A minibinder against the dethiobiotin synthetase BioD

The binder covered a surface near the C-terminus of BioD, the ATP-dependent dethiobiotin synthetase from Verrucomicrobiota. There, a helix bearing both hydrophobic and charged side chains lay beside a largely nonpolar stretch of strand and loop, with another helix beyond. All structures and outcomes here were computed with a model, and none was measured.

Target sequence: MSLFITGTDTGVGKTYTAARLLQLLRASGESCAGMKPICCGDRRDAELLLTAGSDGLTIDEVNPVWLKTPAAPIVGSLMEKVDINVDHILAAFHSLQNRVEHVIVEGTGGWMVPIHRNYFVSDLAVAMKVPVLAVAYNRLGCLNHASLTVQSIRGYGLRCVGLVLNNAQETGDIAALTNADILRRILDVPLFCGLGENLTELPADWRLMLDSTIG

Starting binder: MTYEDYTDEELEDMANGKPYDPRFVADYSPEQKELAKEFHEKLNEYFGVDSNGVSDLEKRAARRLLRKRRRR

This is the structural model for those sequences.
Amino acid sequence: MSLFITGTDTGVGKTYTAARLLQLLRASGESCAGMKPICCGDRRDAELLLTAGSDGLTIDEVNPVWLKTPAAPIVGSLMEKVDINVDHILAAFHSLQNRVEHVIVEGTGGWMVPIHRNYFVSDLAVAMKVPVLAVAYNRLGCLNHASLTVQSIRGYGLRCVGLVLNNAQETGDIAALTNADILRRILDVPLFCGLGENLTELPADWRLMLDSTIG
Amino acid sequence: MTYEDYTDEELEDMANGKPYDPRFVADYSPEQKELAKEFHEKLNEYFGVDSNGVSDLEKRAARRLLRKRRRR
Repeated sequence: MSLFITGTDTGVGKTYTAARLLQLLRASGESCAGMKPICCGDRRDAELLLTAGSDGLTIDEVNPVWLKTPAAPIVGSLMEKVDINVDHILAAFHSLQNRVEHVIVEGTGGWMVPIHRNYFVSDLAVAMKVPVLAVAYNRLGCLNHASLTVQSIRGYGLRCVGLVLNNAQETGDIAALTNADILRRILDVPLFCGLGENLTELPADWRLMLDSTIG
Repeated sequence: MTYEDYTDEELEDMANGKPYDPRFVADYSPEQKELAKEFHEKLNEYFGVDSNGVSDLEKRAARRLLRKRRRR
């Protein structure tokens, strides 16, 4: 199966979620690869995905486009005079699909980050034709960001298979206490807790979600 | 906290679509958990139906785990 992990914003836990998913798939004896199509700034996200997935892959196979500018891909492309080749990204994705049972793609930043003229992270997910898992932080503003993201995924004709709601590092605000309950009632997607470090196997709800993506 | 941490009763509640899911507040203080539970009850009144929003996928996960436990 293949899955596209997007965020409601930058820094909501996409890389951690993808890496933990890869580790748990691998622990169950299933072959898998993470993919970060575009890195902007450092390559740490791609290095984490490479380490979490099956052996025998290279950083260039996991991360076909590396921009050094720590900004949106379109900014880095212009400043570095590097054309972002979507066909190269898609070829790398399909190559991974031929090497492993599962490919977990991590998007750059949030769902609507511009890559180049009239081409967003969302368009890359459409071109890959993959179901989308959204990741959000459980904090003030989460209802708006999650609703906008899920609505936009569906508006592109893609399946949103779930929403991961990561607790913020600080607990106790009223939004964090109530967001999950509200989201369950206003969005028609399964909610998932984050995949903690103490897990040794994939939880039943995550397994069912992944099984639903086969096809 | 995951469904694997739930008791059989909690899994049966989730499988039947009952409204309170403590997973997302598990790390909070007892006072904060009580506030979240009170808010949950107000939401049930507001929406007019004891609808917990639990998806079919989540209900299936709970049922699958119950079946696995009962085979042991």

Residues numbered up to 72 belong to the binder, and higher numbers to the target.

1. The first trial combined Y3L and N44D and ranked higher than the starting design. In the binder's N-terminal loop, leucine lay against target D205, as tyrosine had. On helix 2, aspartate turned a hydrogen bond with target R185 into a salt bridge, while binder L65 gained contact with A204. The charge pairing plausibly helped, though it was not tested alone. This design became the current lead.

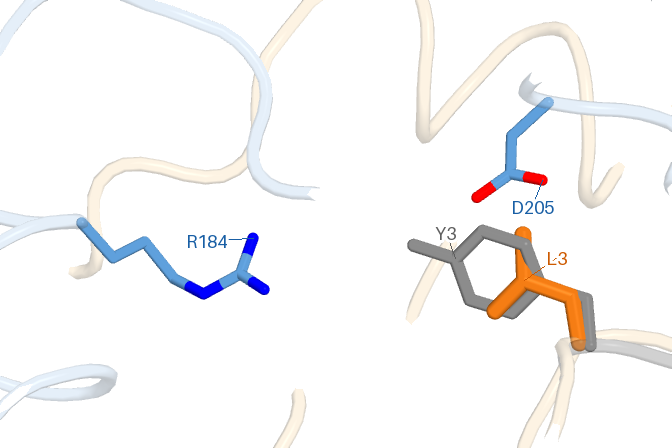
Y3L near target R184 and D205, with the old side chain in gray, the new one in orange and target residues in blue. Only one of the repeated predictions is pictured each time, with dashes for its possible hydrogen bonds; the text follows the consensus of the predictions, so the two can differ.

2. F24T, N52D, S55D and E58F together brought a large predicted loss, and the model could no longer place the binder reliably. The loop residue F24 had nestled among target L165, A180, L191, F192 and C193, a patch threonine is probably too small and polar to fill. E58, on helix 3, had paired with R184, which phenylalanine cannot do. S55 had touched P190, and N52 had grazed R184 and R185. The blame could not be divided.

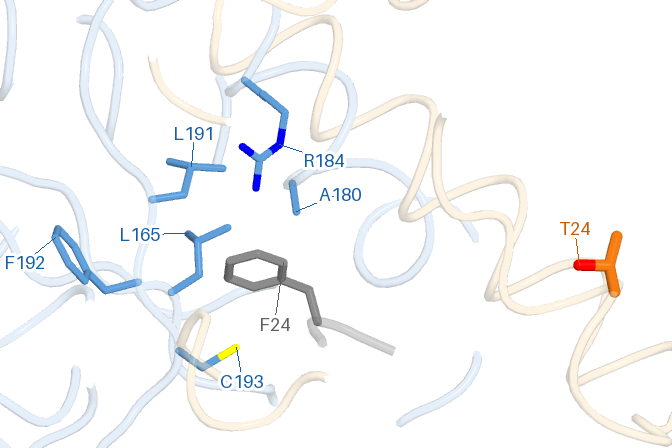
F24T, laid onto the earlier design's pose, with target L165, A180, R184, L191, F192 and C193.

3. With L35F and H40R, both on helix 2, the design was predicted to bind worse. Phenylalanine kept contact with target L177 and added I174, but binder V25 lost L177. Histidine had hydrogen-bonded to both D181 and R185, whereas arginine formed a salt bridge with D181 alone. That bridge may have been a poor exchange, especially with a positive charge now near R185.

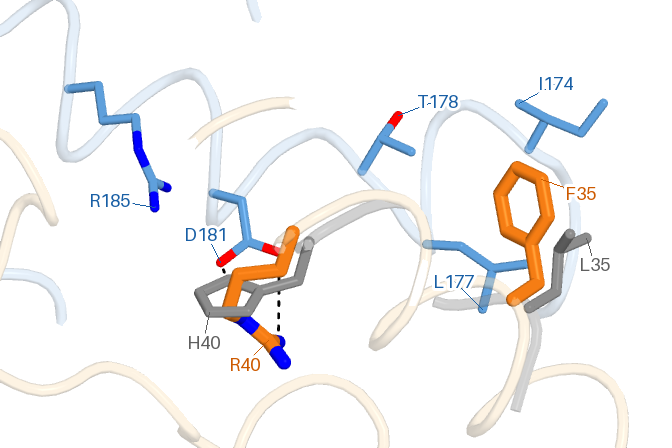
L35F and H40R with target I174, L177, T178, D181 and R185.

4. The pair F24L and L35V ranked lower. L24 still touched target A180, L191 and C193 and gained a backbone hydrogen bond to N167, but it no longer reached L165 or F192. V35 stayed on L177, while binder V25, L43 and L57 each lost a contact. The smaller side chains seemed to leave the hydrophobic surface less well covered.

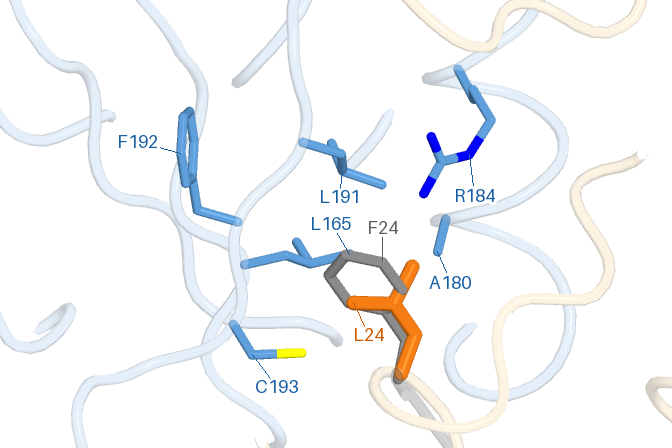
F24L with target L165, A180, R184, L191, F192 and C193.

5. Next came L3R, Y28S, D44N and N52S, for a predicted loss. R3 had no lasting hold on target D205 despite its opposite charge, and neighboring E4 lost P203 and A204. The loop residue Y28 had rested on A176 and L177, whereas serine only brushed L177. N44 reduced the R185 salt bridge to a hydrogen bond, and position 52 stayed peripheral. Several contacts weakened at once, so the cause remained open.

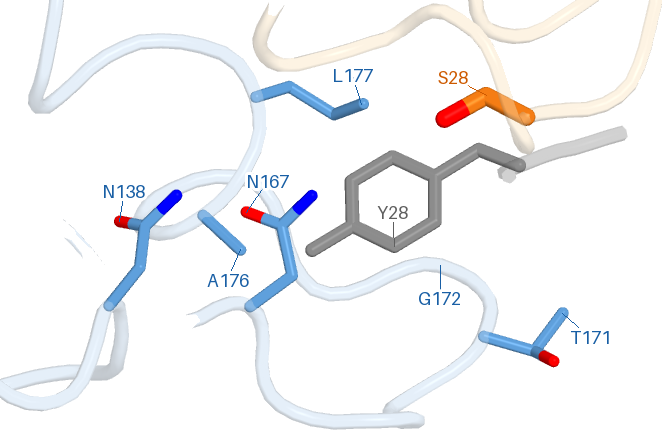
Y28S with target N138, N167, T171, G172, A176 and L177.

6. H40K with S55F ranked far lower, leaving no dependable bound structure. Lysine can only donate hydrogen bonds, so it was unlikely to reproduce histidine's links to both target D181 and R185. Phenylalanine may also have been too bulky where the loop serine met P190.

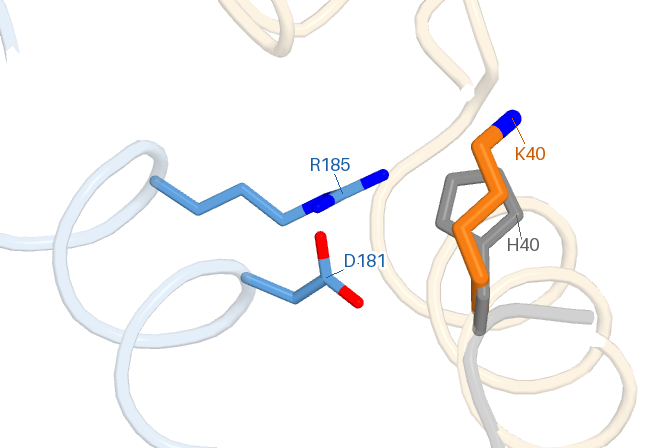
H40K with target D181 and R185.

7. The variant carrying L3Y and F24Y was predicted to bind worse. Y24 kept the phenylalanine's packing partners and added hydrogen bonds to target N167 and the backbone of L191 and F192. Y3 still touched D205, but binder E4 lost P203 and L65 lost A204. Burying a hydroxyl may have cost more than the new bonds repaid, although the reversal at position 3 could also have been responsible.

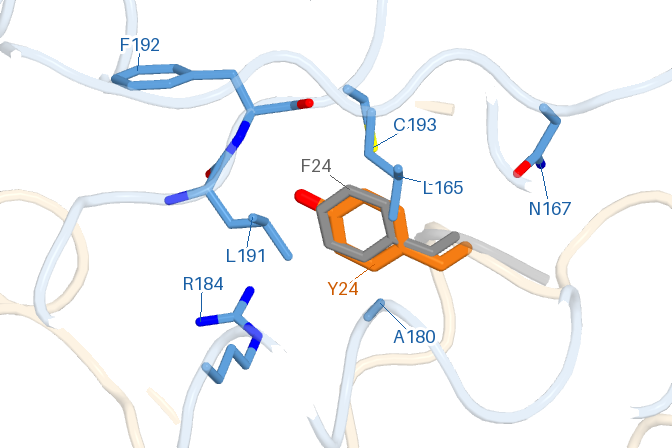
F24Y with target L165, N167, A180, R184, L191, F192 and C193.

8. Y28I and D44Y produced a large predicted loss, with the binder's position left uncertain. Tyrosine at 44 removed the charge that had paired with target R185, and isoleucine put a branched side chain where a flat ring had met A176 and L177. Either could have unsettled the interface.

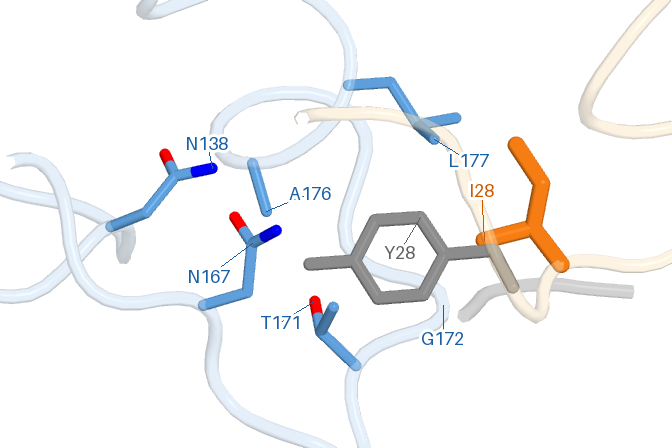
Y28I with target N138, N167, T171, G172, A176 and L177.

9. Two loop substitutions, P19G and N52S, gave a predicted gain. Position 19 had no persistent target contact before or after, position 52 still only skimmed R184 and R185, and binder L43 lost I182. The contacts did not explain the result, though glycine may have let the loop relax. Both substitutions passed into the current lead.

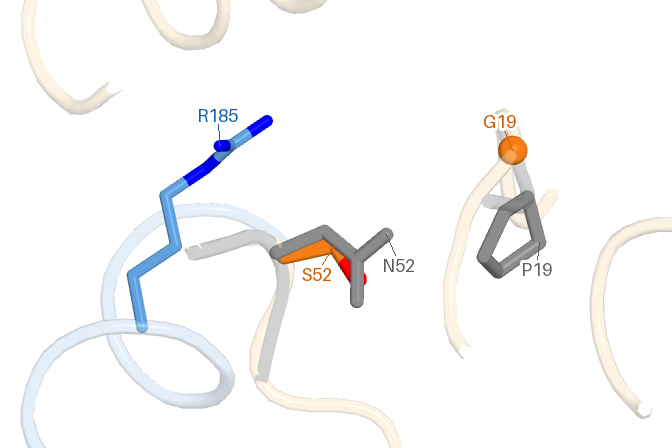
N52S and P19G, shown with target R185.

10. Y28S with A61V ranked about level with the current lead, which was retained. Serine again gave up the packing on target A176 and L177. On helix 3, valine kept alanine's contacts with A204 and D205 and extended to L208, perhaps compensating. Binder T2, L35 and R64 each lost a contact.

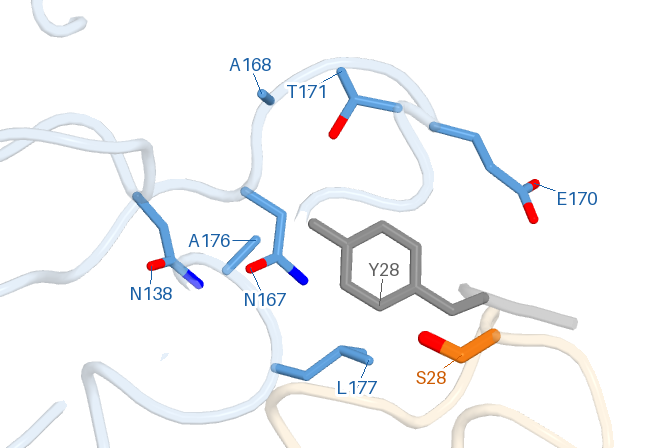
Y28S with target N138, N167, A168, E170, T171, A176 and L177.

11. Combining L3R, E10D, Y28M and R64E led to a predicted loss. Methionine preserved the contacts with target A176 and L177, and position 10, on helix 1, stayed off the interface. Arginine again let go of D205, while binder T2 and E4 lost P203. On helix 3, E64 only grazed A204 and L208, where arginine had leaned on L208. A loosened N-terminus was one plausible cause.

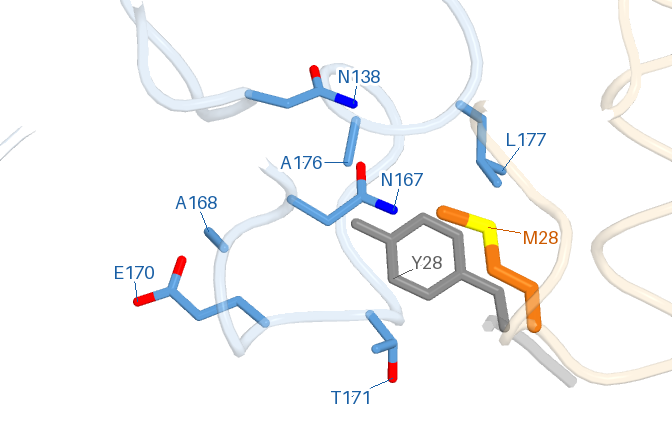
Y28M with target N138, N167, A168, E170, T171, A176 and L177.

12. Y28S and F47W left predicted binding essentially unchanged, and neither was kept. Tryptophan on helix 2 lay against target R185, as phenylalanine had; aromatic faces suit arginine's flat, charged group. Binder L43 regained I182 and S51 hydrogen-bonded to R185, possibly offsetting the packing on L177 lost by S28 and L35.

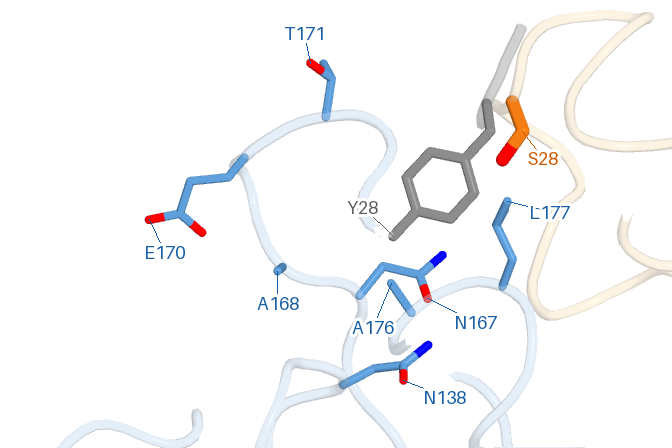
Y28S with target N138, N167, A168, E170, T171, A176 and L177.

13. Y20F, Y28S, F47W and A61V together ranked higher. W47 now covered target I182 as well as R185, V61 reached L208, and the L43 and S51 contacts of the previous trial recurred. The loop residue F20 came just within reach of D181, which tyrosine had not, and S28 only brushed E170 and L177. Binder T2, E4 and L35 each shed a contact. The added packing on two helices may have accumulated, but Y20F was also new, so no single substitution could be credited. All four entered the current lead.

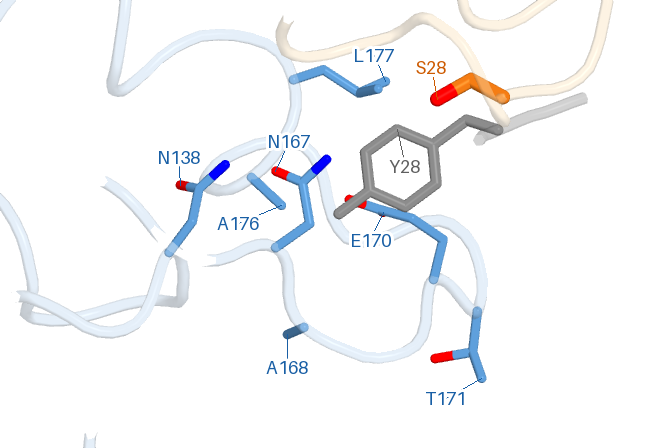
Y28S with target N138, N167, A168, E170, T171, A176 and L177.

14. With D21T and S28I, the design was predicted to bind far worse. The loop aspartate had both lain against target R184 and formed a salt bridge with it, whereas threonine touched only A180. Isoleucine restored packing on L177. Losing the charge pair was a likely cause, but I28 had also appeared in the large predicted loss of trial 8 and could not be cleared.

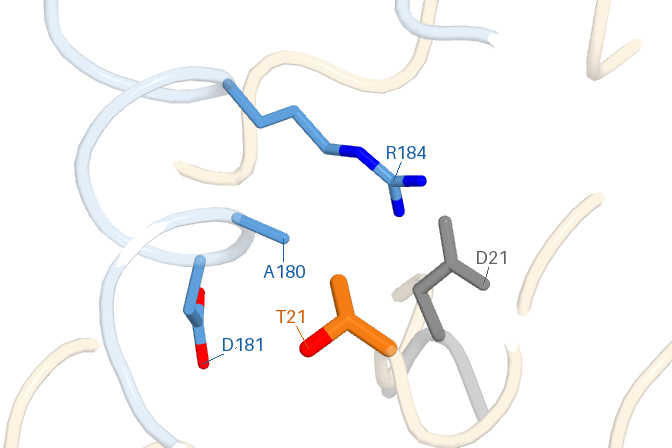
D21T with target A180, D181 and R184.

15. E4Q and E58A ranked lower. Q4 lost the hydrogen bond to the backbone of target A204, and A58 lost the salt bridge to R184. Binder D21's bridge to R184 disappeared too. New contacts with that arginine from G19, S52 and V54 apparently did not replace its two acidic partners.

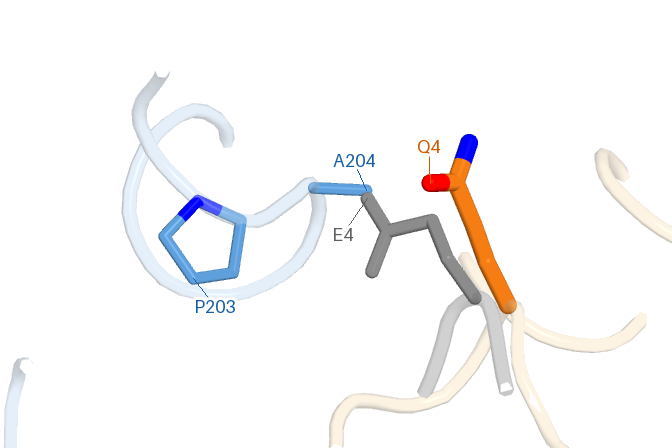
E4Q with target P203 and A204.

The best design overall came from trial 13 and carried Y3L, P19G, Y20F, Y28S, N44D, F47W, N52S and A61V. It ranked far higher than the start, with a confidently predicted interface.

Final binder: MTLEDYTDEELEDMANGKGFDPRFVADSSPEQKELAKEFHEKLDEYWGVDSSGVSDLEKRVARRLLRKRRRR

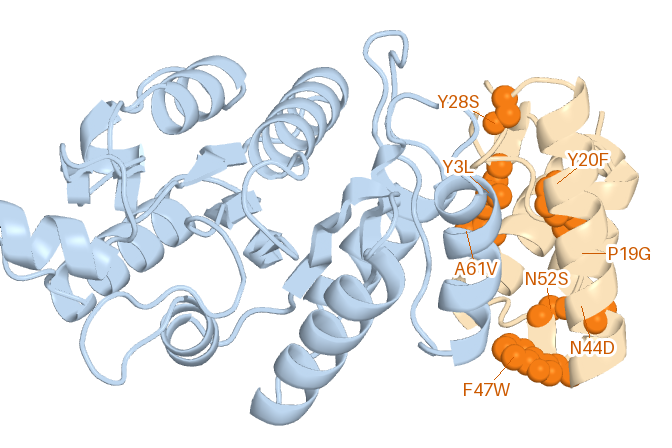
The final complex, with the target in pale blue, the binder in pale orange and side chains that differ from the start as orange spheres.

Although the substitutions were always tested in groups, the predictions favored a recognizable pattern: phenylalanine at binder position 24 for the hydrophobic patch around target F192, acidic residues at 21 and 58 for R184, aspartate at 44 for R185, and histidine at 40 spanning D181 and R185. Nonpolar side chains completed the interface, with L35, F39, L43 and W47 along the target helix from I174 to R185, L57 and V61 near L208, and L3 against D205.

The predictions argued against stripping the target's arginines of their acidic partners, shrinking F24 or adding a hydroxyl to it, and placing arginine at 3, a basic residue at 40, isoleucine at 28 or a bulky or acidic residue at 55.